Interviewer: A tyrosine on one of the target's helices lies within reach of both chains of this antibody Fv. The target is a carrier domain-containing protein from Eubacteriales, possibly a single domain of it.

Its sequence is: MRPGTPDPGISALSAKKEAYLMQLSDDVILNLIASVCGTPRALEDGVDLIESGLMDSLARITLFEGLEDLGVELSPTQLSPDALRSARSILAAVREAL

The starting binder is: VH: QVQLKESGPGLVAPSQSLSITCTVSGFSITISEVSWIRQPPGKGLEWLGVILVNGVTFYNSAFLSRLSISKDNSKSQVFLKMNSLQTDDTAIYYCVRLRRSGAGVWGAGTTVTVSS VL: DVLMTQTPLSLPVSLGDQASISCRSSQSLDEFSLGSYFEWYLQKPGQSPQLLIYKISNRASGVPDRFSGSGSGTDFTLKINRVEAEDLGLYYCFQRLLGEYTFGGGTKLEIK

How do they meet?

Designer: The structures and outcomes here are all computed predictions, not measurements. That tyrosine, Y20, touches all three heavy CDR loops and CDR-L3. The site also includes the basic K16 and K17 and the acidic E65, E68 and D69. I call binder residues heavy or light, numbered sequentially along each chain; the others are the target's.

Interviewer: Heavy E33 in CDR-H1 hydrogen-bonds to Y20. Would you expect heavy E33D to help this binder engage the target?

Designer: No, it is predicted to hinder engagement. Aspartate only grazes Y20, probably because it is a carbon too short to keep the bond.

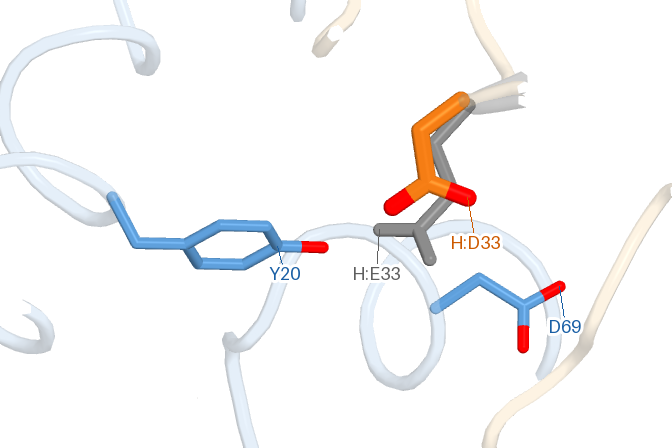
Heavy E33D near Y20 and D69, with the old side chain gray, the new one orange and target residues blue. Each close-up shows one of several predicted models, with close polar atoms joined by dashes; a bond that most other predictions lack is treated as absent in the text.

Interviewer: Light L34 in CDR-L1 brushes G71 and E73. Does light L34D strengthen or weaken the complex?

Designer: It strengthens the modelled complex, and this design becomes the current lead. The aspartate merely skims E73, while light Y37 loses its hydrogen bond to E73 and light E100 its packing against K16. These contacts don't explain the gain.

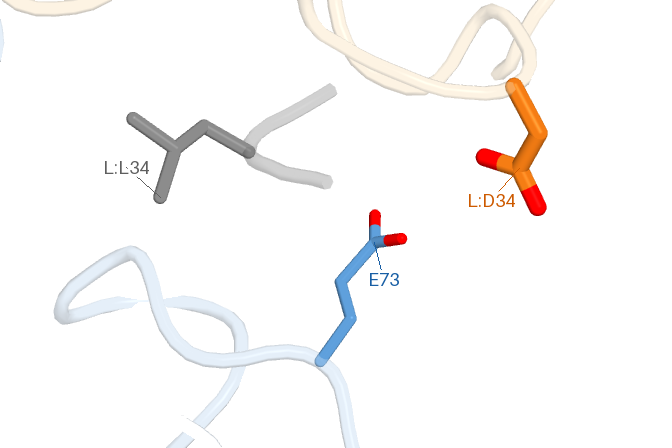
Light L34D near target E73, with the old binder laid onto the new pose.

Interviewer: Heavy F58 in CDR-H2 rests against K16, A19 and Y20. Would heavy F58V make the binder better?

Designer: Probably not; it looks far worse. Valine makes no lasting contact, and the binder shifts, with light Y101 now hydrogen-bonding to Y20. A small side chain seems unable to cover the helix as the ring does.

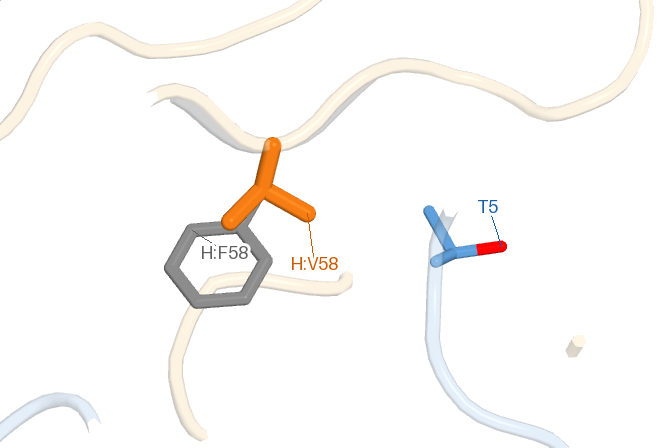
Heavy F58V and target T5, with the old binder overlaid on the new pose.

Interviewer: Heavy I31 in CDR-H1 packs against N31 and L32. Could heavy I31E boost binding?

Designer: No, predicted binding drops sharply. Glutamate hydrogen-bonds to S35 but gives up the packing, and heavy F58 loses its hold on A19 and Y20. The polar contact apparently cannot replace a nonpolar fit.

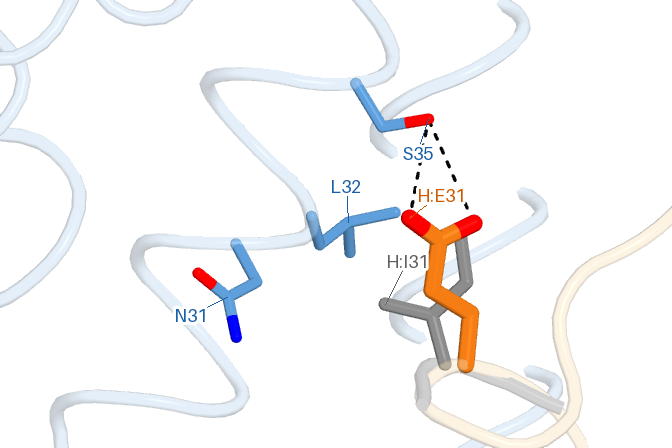
Heavy I31E with target N31, L32 and S35.

Interviewer: Heavy S101 in CDR-H3 lies against E65 and E68 and hydrogen-bonds to D69, including through backbone. Would you expect heavy S101L to help engagement?

Designer: Yes, it is predicted to help, and it joins light L34D in the current lead. Leucine keeps the packing on E65 and E68 without the bonds to D69. It may cover the carbon stems of those glutamates better.

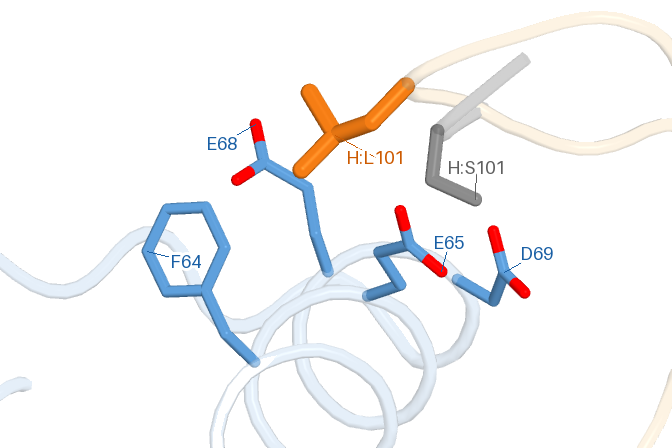
Heavy S101L with target F64, E65, E68 and D69.

Interviewer: Heavy N54 in CDR-H2 leans on Q23. Does heavy N54Y strengthen or weaken the complex?

Designer: It is expected to weaken it greatly. No reliable binding arrangement emerges, so crowding by the larger ring is only a guess.

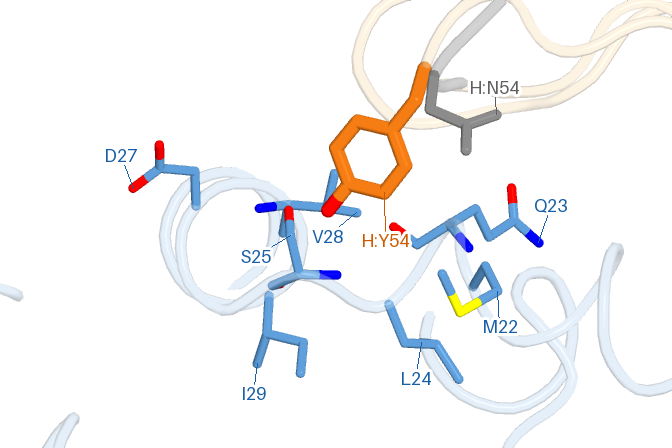
Heavy N54Y laid onto the earlier pose, near target M22, Q23 and V28.

Interviewer: In the current lead, light D34 packs against K17 and forms a salt bridge with it. Would light D34S make the binder better?

Designer: Probably not; it looks about the same, so aspartate stays. Serine has no stable contact, which suggests the salt bridge adds little. Perhaps having a small polar residue in place of leucine matters more.

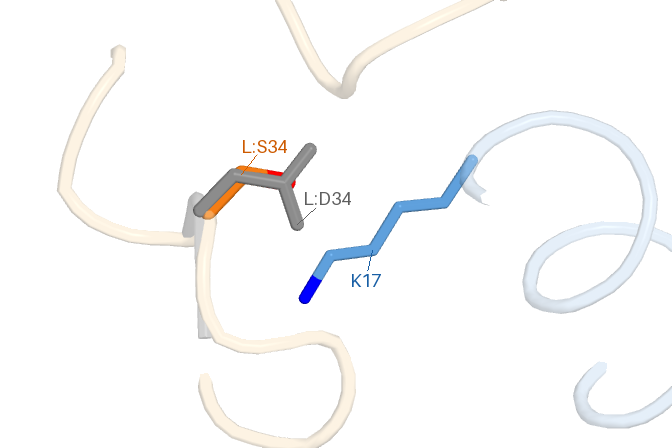
Light D34S beside target K17.

Interviewer: Heavy R100 in CDR-H3 hydrogen-bonds to Y20, packs against E68 and D69, and has a backbone hydrogen bond with D69. Could heavy R100V boost binding?

Designer: No, computed binding falls steeply. The binder's placement becomes uncertain. Valine presumably lacks both the reach to Y20 and the positive charge that suits this acidic patch.

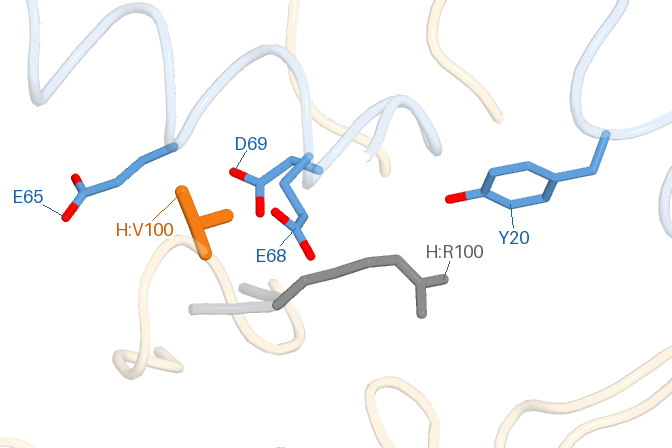
Heavy R100V laid onto the earlier pose, with target Y20, E65, E68 and D69.

Interviewer: Light F32 in CDR-L1 sits against L13. Would you expect light F32E to help engagement?

Designer: No, it is predicted to hinder it badly. Glutamate forms a salt bridge with K17, but the binder moves. Despite new contacts elsewhere, Y20 loses its packing with heavy F58 and its bond to heavy R100. The nonpolar contact with L13 may help hold the orientation.

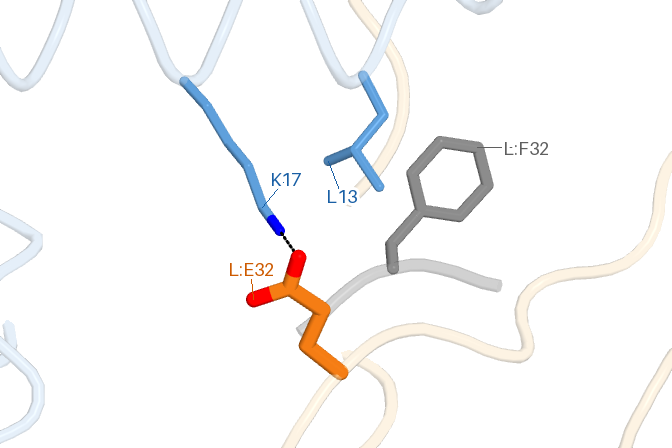
Light F32E with target L13 and K17.

Interviewer: Heavy V53 in CDR-H2 nestles among Q23, V28 and L70, with a backbone hydrogen bond to Q23. Does heavy V53N strengthen or weaken the complex?

Designer: It severely weakens the predicted complex, leaving no trustworthy pose. A polar amide probably sits poorly against the greasy V28 and L70.

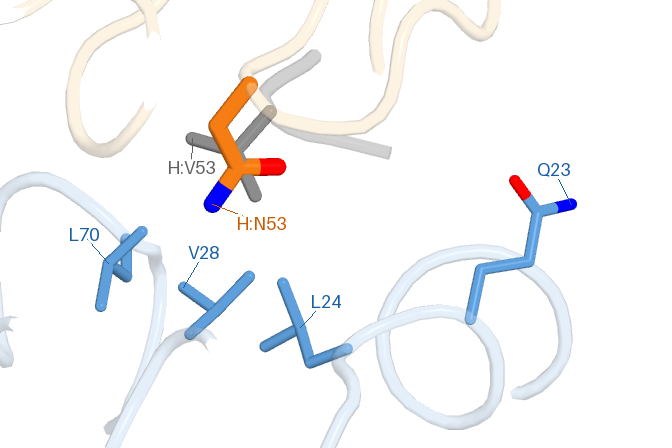
Heavy V53N with target Q23, L24, V28 and L70.

Interviewer: Heavy E33 still hydrogen-bonds to Y20. Would heavy E33S make the binder better?

Designer: Probably not; it looks much worse. Serine meets D69 instead, through packing and a backbone hydrogen bond. The binder shifts, and Q23 loses its packing with heavy L52 and its bond to heavy V53. As with aspartate, glutamate's reach seems to be what is missing.

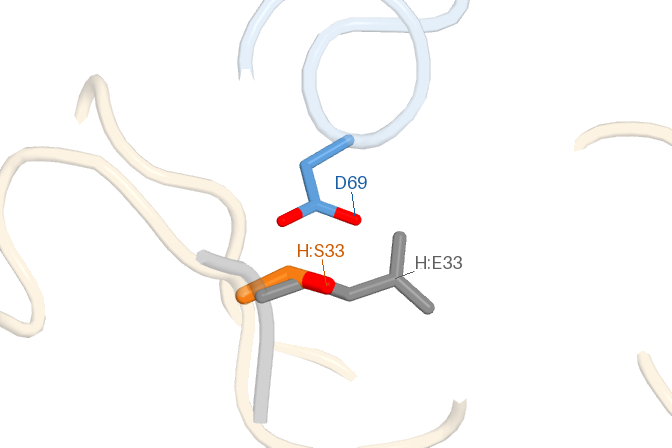
Heavy E33S near target D69, with the old binder laid onto the new pose.

Interviewer: Heavy L52 in CDR-H2 fits against Y20 and Q23. Could heavy L52F boost binding?

Designer: No, a large loss is expected. The binder cannot be placed with confidence; the rigid ring may be too bulky for the space leucine fills.

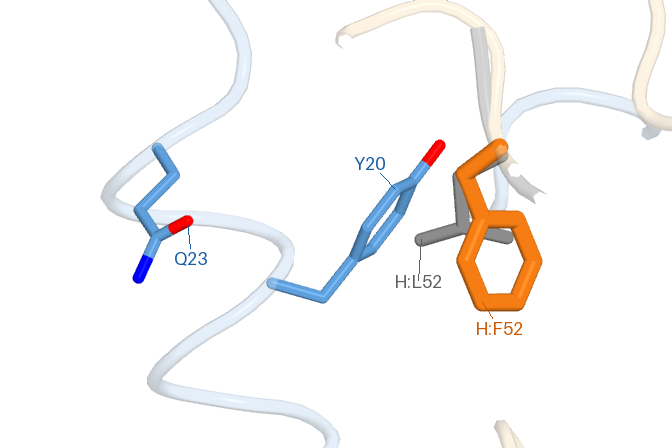
Heavy L52F with target Y20 and Q23.

Interviewer: Returning to heavy I31, against N31 and L32, would you expect heavy I31Y to help engagement?

Designer: No, modelled engagement is far poorer. Tyrosine packs against L32 and S35 and hydrogen-bonds to S35, and heavy R97 gains a salt bridge with D69. However, heavy R100 loses its bond to Y20, and light Y37 lets go of E68. As with glutamate, reaching S35 seems to unsettle other contacts.

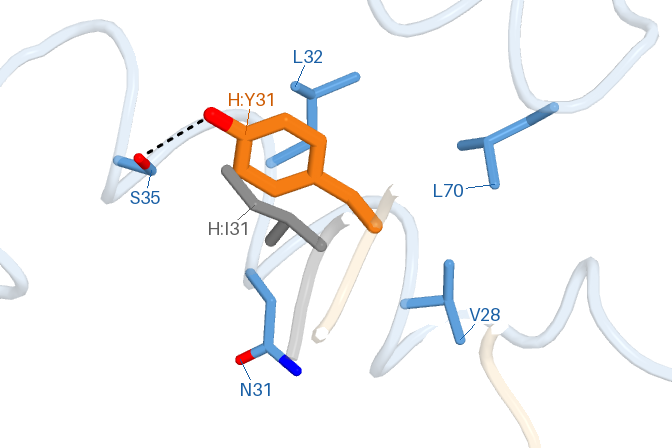
Heavy I31Y with target N31, L32 and S35.

Interviewer: Light E100 in CDR-L3 touches L13 and forms a salt bridge with K16. Does light E100W strengthen or weaken the complex?

Designer: It weakens the computed complex considerably. Tryptophan packs against K16 but cannot pair with its charge. Light E31 gains a salt bridge with K17, yet E68 loses light Y37 and ends up near the similarly charged light D34. The lost pairing and the repulsion may both contribute.

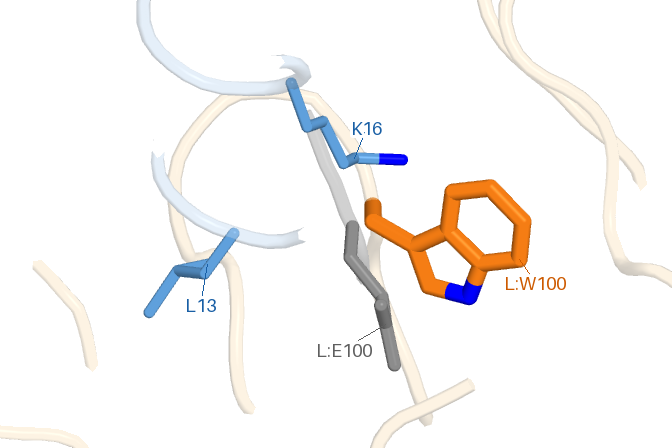
Light E100W with target L13 and K16.

Interviewer: Heavy F58 spans K16, A19 and Y20. Would heavy F58S make the binder better?

Designer: Probably not; it looks far worse. Serine finds no consistent contact, and light Y37 comes off E68. Together with valine, this suggests the position needs a broad packing surface.

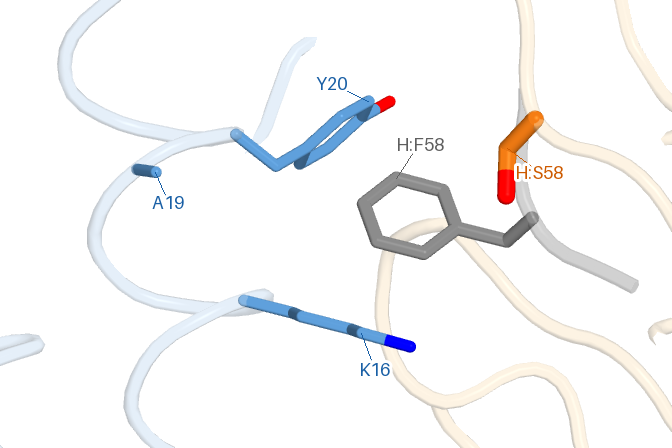
Heavy F58S with target K16, A19 and Y20.

Interviewer: With light E100 touching L13 and paired with K16, could light E100P boost binding?

Designer: No, predicted binding is much reduced, and no dependable pose appears. Like tryptophan, proline removes the charge facing K16, and it may also distort the loop.

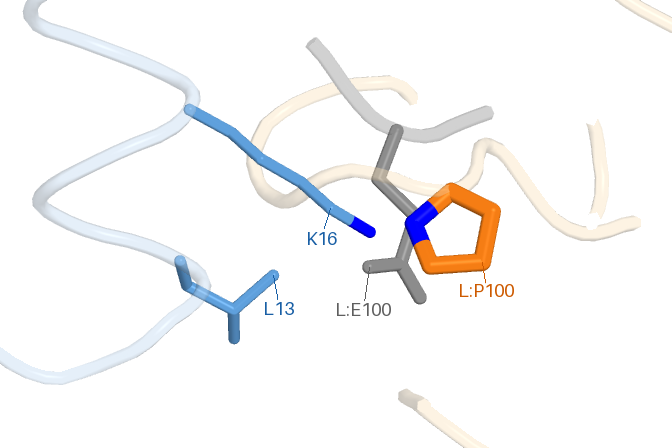
Light E100P laid onto the earlier pose, with target L13 and K16.

Interviewer: Which design comes out best overall?

Designer: The one with light L34D/heavy S101L, which is predicted to improve on the start and has a confidently modelled interface.

Its sequence is: VH: QVQLKESGPGLVAPSQSLSITCTVSGFSITISEVSWIRQPPGKGLEWLGVILVNGVTFYNSAFLSRLSISKDNSKSQVFLKMNSLQTDDTAIYYCVRLRRLGAGVWGAGTTVTVSS VL: DVLMTQTPLSLPVSLGDQASISCRSSQSLDEFSDGSYFEWYLQKPGQSPQLLIYKISNRASGVPDRFSGSGSGTDFTLKINRVEAEDLGLYYCFQRLLGEYTFGGGTKLEIK

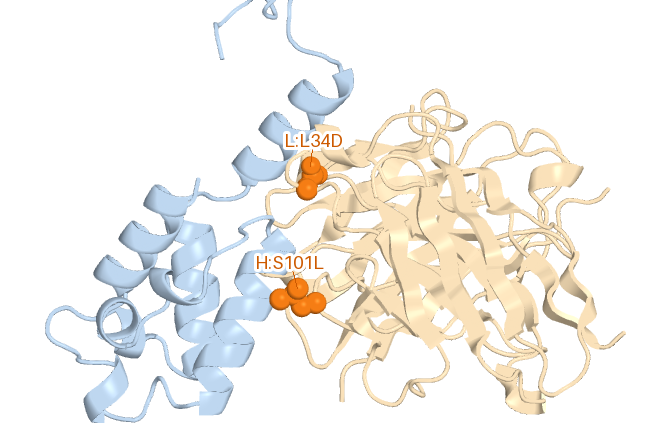
The final complex, target pale blue and binder pale orange, with light L34D/heavy S101L as orange spheres.

Interviewer: So what does this target want from a binder?

Designer: The predictions favor surrounding Y20, with the long heavy E33 and heavy R100 for hydrogen bonds, and heavy L52 and the aromatic heavy F58 for packing. They favor compact nonpolar side chains at heavy I31 and heavy V53, and asparagine over tyrosine at heavy N54. The acidic patch pairs with heavy R99 and light K55, though neither is varied, and prefers leucine to serine at heavy 101. Light F32 supplies a ring for L13, light E100 an acid for K16, and light 34 does about equally well with aspartate or serine.

The predictions argue against shortening the side chains that reach Y20, adding bulk beside Q23, removing the charge opposite K16, or trading nonpolar packing for a new polar contact.